# Mutating an antibody Fv against a DUF2829 domain-containing protein

Target, a DUF2829 domain-containing protein from Bacillota: MGMNFAEALKVMKQGGKVKLPSWGGYWYWDKEKETVMIQCRPQGSEKGELLDIRETKMVEYTLLNVASNEWMLAE

Starting Fv, with heavy (HC) and light (LC) chains each numbered sequentially: VH: DVQLQESGPSLVKPSQTLSLTCSVTGDPIRRGWWSWIRKFPGNRLEYMGYVAYGGDTFYNPSLKSRISITRDTSKNQYYLDLNSVTTEDTATYYCANDAGEYWGQGTLVTVSA VL: DIVLTQSPATLSVTPGNSVSLSCRASQSISFFLHWYQQKSHESPRLLIKYAYQQASGIPSRFRGRGRGTRFRLSINSVETEDFGMYFCQQVLSDLETFGGGTKLEIK

Modelled complex:
Amino acid sequence: MGMNFAEALKVMKQGGKVKLPSWGGYWYWDKEKETVMIQCRPQGSEKGELLDIRETKMVEYTLLNVASNEWMLAE
Amino acid sequence: DVQLQESGPSLVKPSQTLSLTCSVTGDPIRRGWWSWIRKFPGNRLEYMGYVAYGGDTFYNPSLKSRISITRDTSKNQYYLDLNSVTTEDTATYYCANDAGEYWGQGTLVTVSA
Amino acid sequence: DIVLTQSPATLSVTPGNSVSLSCRASQSISFFLHWYQQKSHESPRLLIKYAYQQASGIPSRFRGRGRGTRFRLSINSVETEDFGMYFCQQVLSDLETFGGGTKLEIK
């Protein structure tokens, strides 16, 4: 099931987690920070890094993800 | 584990204000959206409104002039006030979280002269 | 207001058989539909969120499908504990609305 980012953002603001199909990680909305947090996929036995989308240095990659119509529910 | 519990009077007279409290344990209410829903005789559910993080509220337009939803984050409680009640406000009142995962047990409030 | 119409109003079934409950929205709500079960004297229990995703602890016999305006809840091999009311809820708009419910009863 693919959704556009406007729909994915609404899911996140309602407490859900969203991902693109190939991801082992997901994005979610942090209600206290009022921003999207990026839960990166685990590598081996280590938990994935948790990143704040506002602090990304990978702006083009982030915008390409936002432009996708393939967002799906995670978990 | 998150638990919600409604409290308040079970009987209210017409024209008075119906006031209910939802006590929340297991999750700070400052971080969520917290709703009131009621169920009328005959199994009709009505969404009444919410209070969200930051204190923003939404009220069902059919109730807008009569409803107030407030919160006290220090007590981890949120509240429903419904003014000028009539017998048509007789219902079971539920508090619930924004995802619909946790509901209180419900409290029947009867409005009768 | 987004109106949700559930059908049938009552569905009689023998335990062990499978059923499908319908919820129709007056306008597109994309995936923004939840399903609840409510037994007598109990609070609603979330079954399915966002049309498809099973809520935590919900048996796999409950499955949701649909997008846009037409949604279904399937219950495979109904068990005696499944009898009760089922409601759909749209969560697209701030004014969330519920369907009128389907009563699932023993045949």
């Amino acid at each position: 099931m693919g959704m556009n980012f406007a729909e994915a953002l609404k899911v996140m603001k309602q407490g859900g987690k969203v991902k693109l199909p190939s991801w082992g990680g997901y994005w979610y909305w942090d209600k206290e920070k009022e921003t999207v947090m990026i839960q990166c996929r685990p590598q081996g036995s280590e938990k994935g890094e948790l990143l704040d989308i506002r602090e990304t240095k990978m702006v083009e990659y982030t915008l390409l993800n936002v432009a996708s119509n393939e967002w799906m529910l995670a978990e | 584990d998150v638990q919600l519990q409604e409290s308040g009077p079970s009987l209210v007279k017409p024209s008075q204000t119906l006031s209910l409290t939802c006590s929340v344990t297991g999750d700070p209410i400052r971080r969520g959206w917290w709703s009131w829903i009621r169920k009328f005789p005959g199994n009709r559910l009505e969404y009444m409104g919410y209070v969200a993080y930051g204190g923003d509220t939404f009220y069902n337009p059919s109730l807008k002039s009569r409803i107030s939803i407030t919160r006290d984050t220090s007590k981890n409680q949120y509240y429903l006030d419904l003014n000028s009640v009539t017998t048509e406000d007789t219902a079971t009142y539920y508090c619930a979280n924004d995802a619909g995962e946790y509901w209180g047990q419900g409290t029947l409030v009867t409005v009768s002269a | 207001d987004i109106v949700l119409t559930q059908s049938p109003a009552t569905l009689s079934v023998t335990p062990g058989n499978s059923v499908s409950l319908s919820c129709r929205a007056s306008q597109s709500i994309s995936f923004f539909l939840h399903w609840y079960q409510q037994k007598s004297h109990e609070s609603p229990r979330l079954l399915i969120k966002y049309a498809y995703q099973q809520a935590s602890g919900i048996p796999s016999r409950f499955r949701g499908r649909g997008r846009g305006t037409r949604f279904r809840l399937s219950i495979n091999s109904v068990e005696t504990e499944d009898f009760g009311m089922y409601f759909c809820q749209q969560v697209l708009s701030d004014l969330e609305t519920f369907g009128g419910g389907t009563k699932l009863e023993i045949k």

All structures and outcomes were computed predictions, and none was measured in a laboratory.

Step 1. LC F32Q (CDR-L1) with LC V91T (CDR-L3) was predicted to leave the binder holding the target less tightly. In the starting baseline, LC F32 lay against target E7, K10 and V11, and the backbone of LC V91 hydrogen-bonded to target Q14. The variant could not be placed reliably. Exchanging a broad aromatic face for a flexible amide may have weakened the packing, though the two mutations could not be separated.

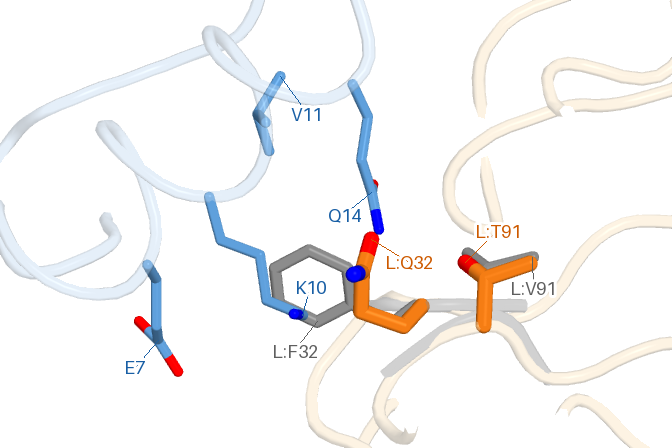
LC F32Q and V91T overlaid on the baseline pose near target E7, K10, V11 and Q14, with old side chains gray, new ones orange and target residues blue. Throughout, dashed lines are the polar contacts of just the one model drawn; the discussion ignores those that don't recur across predictions.

Step 2. The predicted effect of LC F32P with LC Y50K (CDR-L2) was a reduction in binding. LC Y50 had done two jobs, covering target V11 and L73 while hydrogen-bonding to target Q14. No dependable pose emerged. Neither proline nor lysine offers a flat ring, so the pair plausibly stripped much of the cover from the target helix.

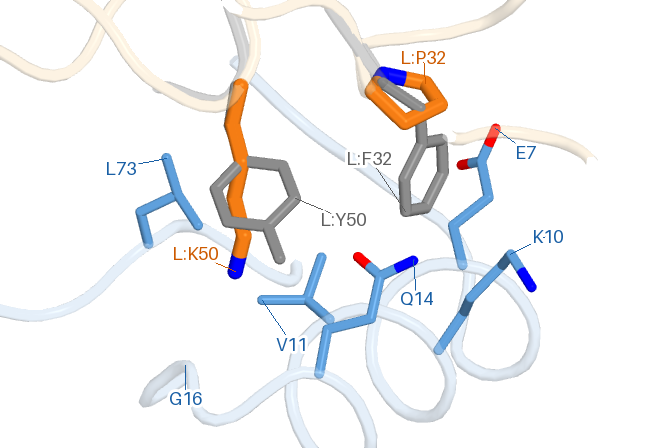
LC F32P and Y50K overlaid on the baseline pose near target E7, K10, V11, Q14 and L73.

Step 3. LC F31P (CDR-L1) with LC V91I rendered the modelled binder less sticky toward the target. LC F31 had rested on target M1 and M3. The variant's position was too uncertain to yield contacts. Proline might have distorted CDR-L1, or the larger isoleucine might have shifted the backbone that met target Q14.

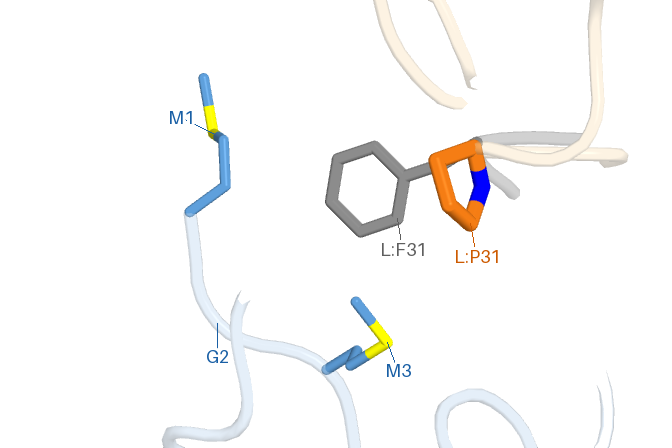
LC F31P overlaid on the baseline pose near target M1, G2 and M3.

Step 4. In the variant with HC G32D (CDR-H1) and LC Y50N, predicted recognition of the target was poorer. HC G32 had only grazed target K31, and again no pose was trustworthy. Asparagine can hydrogen-bond, but it lacks tyrosine's reach and nonpolar surface, which may have left target V11 and L73 uncovered.

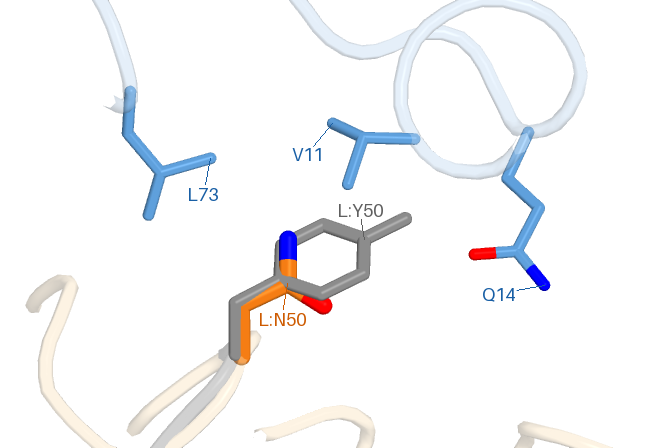
LC Y50N overlaid on the baseline pose near target V11, Q14 and L73.

Step 5. After LC F31I and LC L92D (CDR-L3), the binder was predicted to bind more tightly. LC L92 had leaned on target K10 and hydrogen-bonded to it through the backbone. Aspartate kept that bond and added a salt bridge, while LC I31 retained target M3 but gave up M1. Elsewhere, HC R31 lost its salt bridge to target E32, and HC Y53 its packing on target E34. The new charge pair was a plausible, though unisolated, source of the gain. Both mutations entered the baseline.

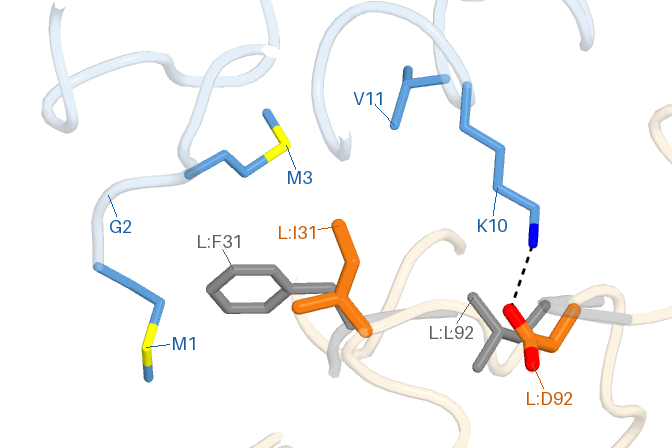
LC F31I and L92D beside target M1, G2, M3, K10 and V11.

Step 6. The variant with HC G54K (CDR-H2) and LC Y52W (CDR-L2) was a stronger predicted binder than the baseline. Tyrosine had only brushed target M1, whereas the larger indole settled against M1 and G2. HC position 54 had no consistent contact before or after. New packing also joined HC W33 to target Q14, LC I31 to target E7, and framework LC K49 to target L73. The extra buried surface may explain the result, and both mutations were kept.

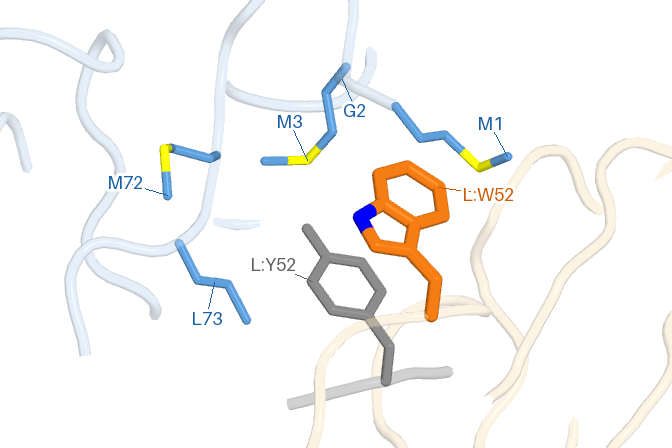
LC Y52W beside target M1, G2, M3, M72 and L73.

Step 7. HC D98E (CDR-H3) with LC Q53T (CDR-L2) was predicted to tighten binding. LC T53 sat against target L73 as glutamine had, and neither acid at HC position 98 engaged the target consistently. The contacts did not explain the gain. Both mutations were carried forward.

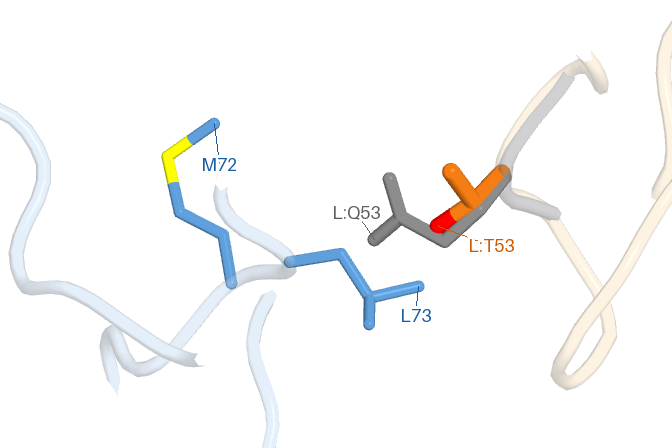
LC Q53T beside target M72 and L73.

Step 8. The computed effect of LC F32T with LC V91H was a large reduction in binding. LC F32 now spanned target E7, K10, V11 and Q14, but threonine reached only K10, and nearby LC S30 lost its hydrogen bond to target E7. LC H91 preserved the backbone bond to target Q14 and added packing there. Together with steps 1 and 2, this suggested that the helix needed the phenyl ring, although LC F32 was never changed alone.

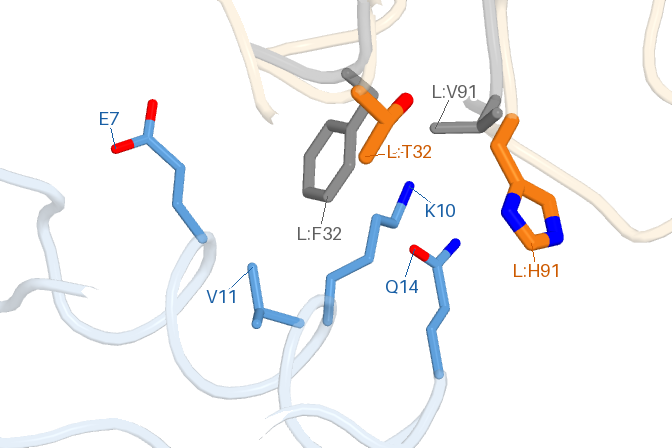
LC F32T and V91H beside target E7, K10, V11 and Q14.

Step 9. HC A99Q (CDR-H3) with LC T53Y made the modelled binder stickier toward the target. Threonine had touched only target L73, while tyrosine extended across M3, M72 and L73, a nonpolar patch well suited to a ring. HC Q99 skimmed target Q14, G15 and G16, where alanine had made no lasting contact. Its neighbour HC E98 now packed against target Q14 and formed a salt bridge with target K31. Either loop could have supplied the gain, and the pair joined the baseline.

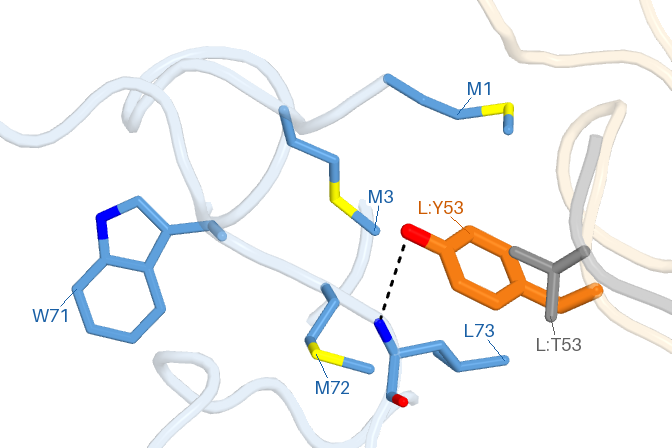
LC T53Y beside target M1, M3, W71, M72 and L73.

Step 10. With HC G32P and LC I31V, predicted recognition was essentially intact. Proline met target G15, and hydrogen bonds appeared from the HC R30 backbone to target K31 and from HC Y53 to target E32. However, the shorter valine kept target M3 without reaching E7, LC Y53 lost target M3, and HC E98 lost both its contacts. Gains and losses apparently cancelled, and the baseline stood.

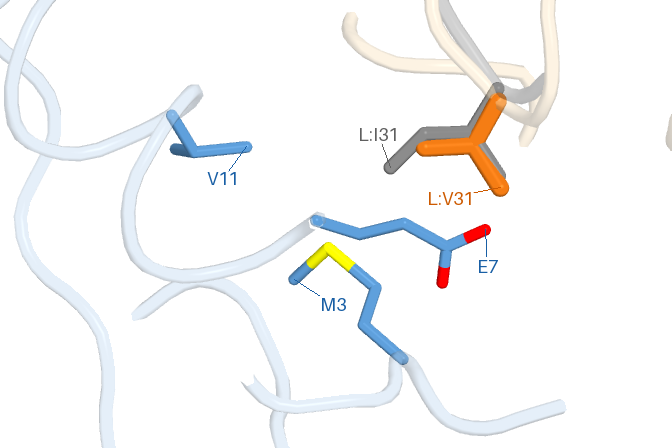
LC I31V beside target M3, E7 and V11.

Step 11. After HC R31F and HC W33Y, both in CDR-H1, the binder was expected to bind much as before. Phenylalanine packed against target E32, where arginine no longer had a stable contact. Tyrosine only brushed target K13 and K31, whereas tryptophan had rested on K31. One contact seemed to have been traded for another, and neither mutation was kept.

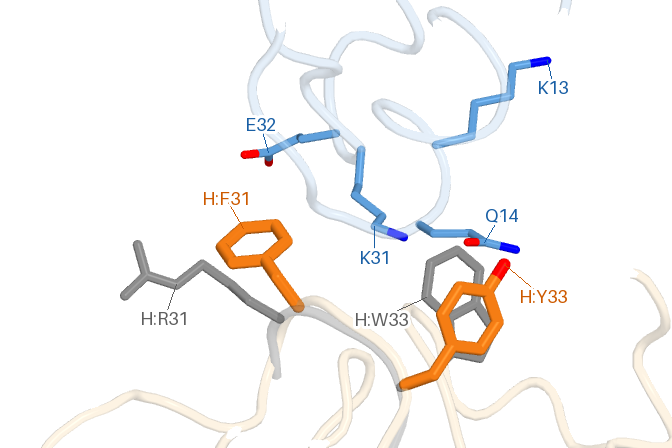
HC R31F and W33Y beside target K13, Q14, K31 and E32.

Step 12. The variant with LC S30D (CDR-L1) and LC Y50R was a far weaker predicted binder than the baseline. It had no reliable pose. Serine had hydrogen-bonded to target E7, which would be expected to repel an aspartate. Arginine, meanwhile, brought a charge to the site over nonpolar target V11 and L73. Either mismatch could have been responsible.

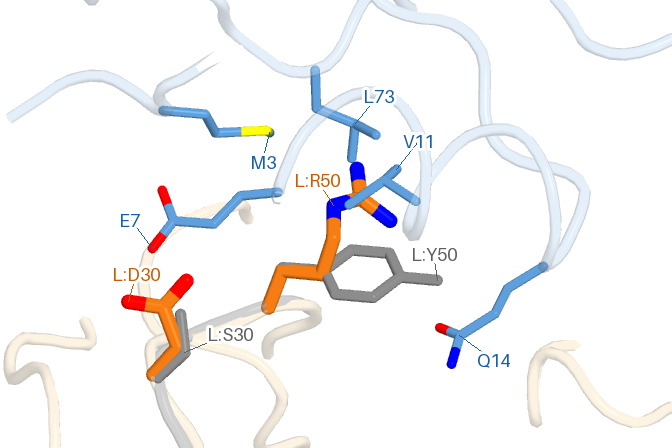
LC S30D and Y50R overlaid on the baseline pose near target M3, E7, V11, Q14 and L73.

Step 13. HC I29V with HC R31F, both in CDR-H1, left predicted binding about as tight as before. Neither side chain at HC position 29 held a contact with the target, and phenylalanine only grazed target E32. Such peripheral changes apparently mattered little, and they were not retained.

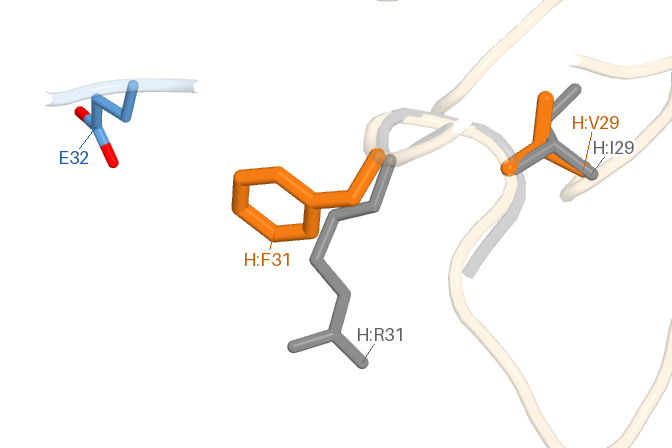
HC I29V and R31F near target E32.

Step 14. The predicted effect of HC R31F with LC I29V (CDR-L1) was roughly neutral. LC position 29 remained without a regular target contact. HC F31 lay against target E32, and HC R30 formed a salt bridge with that same residue. As in steps 11 and 13, a ring at this acidic edge brought no evident advantage, so the baseline was unchanged.

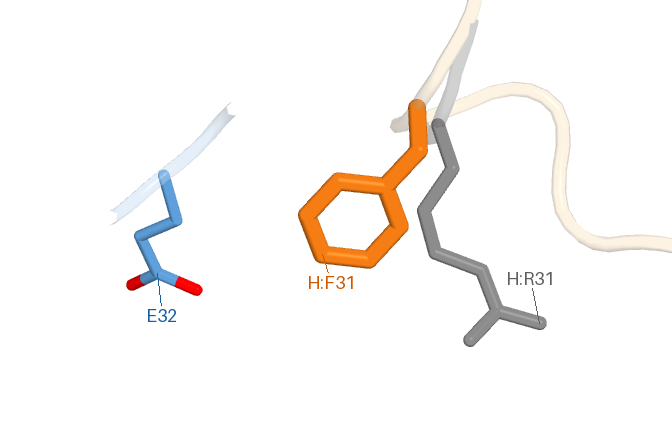
HC R31F beside target E32.

Step 15. HC G32N with LC Y50D rendered the modelled binder much less sticky toward the target. Asparagine, like glycine, only skimmed target K31. Aspartate scarcely reached target V11 and lost both the L73 packing and the Q14 hydrogen bond. HC E98 also lost its contacts, although the HC R31 backbone gained a bond to target K31. Every variant that replaced LC Y50 had fared worse, which pointed to the tyrosine's importance, though each carried a second mutation.

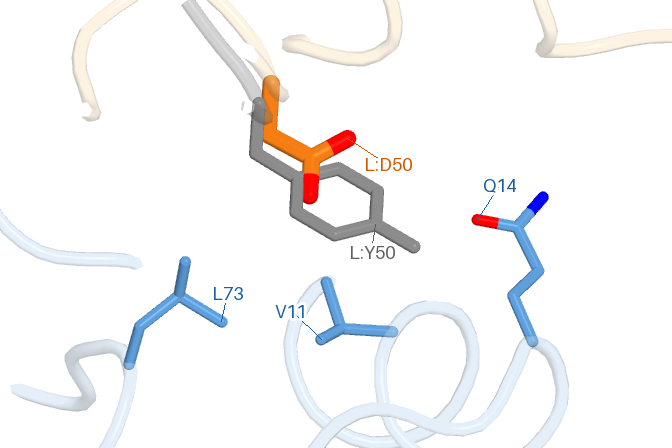
LC Y50D beside target V11, Q14 and L73.

The best design was the baseline reached in step 9, with a confidently modelled interface and far better predicted binding than the start. It carried HC G54K, D98E and A99Q, and LC F31I, Y52W, Q53Y and L92D.

Final Fv: VH: DVQLQESGPSLVKPSQTLSLTCSVTGDPIRRGWWSWIRKFPGNRLEYMGYVAYKGDTFYNPSLKSRISITRDTSKNQYYLDLNSVTTEDTATYYCANEQGEYWGQGTLVTVSA VL: DIVLTQSPATLSVTPGNSVSLSCRASQSISIFLHWYQQKSHESPRLLIKYAWYQASGIPSRFRGRGRGTRFRLSINSVETEDFGMYFCQQVDSDLETFGGGTKLEIK

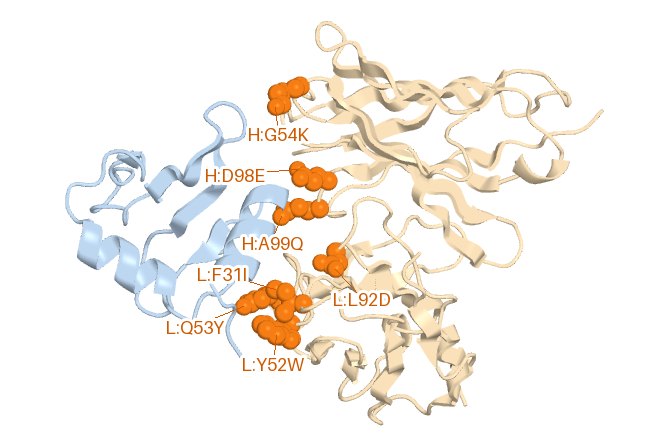
The final complex, with the target pale blue, the binder pale orange and side chains that differ from the start as orange spheres.

The predictions favored an interface carried mainly by LC aromatics: F32 against the target helix at E7, K10 and V11, and Y50 over target V11 and L73 with a hydrogen bond to Q14. Large rings at LC positions 52 and 53 extended the cover to target M1, G2, M3, M72 and L73, with a hydrophobic residue at LC position 31 against target M3.

Around this core, the favored design matched the target's polar groups. LC D92 paired with target K10, LC S30 and framework R67 with target E7, and the LC V91 backbone with target Q14. HC W33 and Y53 flanked target K31, HC E98 neutralized it, and HC K54 reached target E34 in the final model.

Because mutations came in pairs, these preferences remained inferences. The predictions argued against small or polar replacements for LC F32 and Y50, and more tentatively against proline in CDR-L1, an acid facing target E7, or replacing LC V91.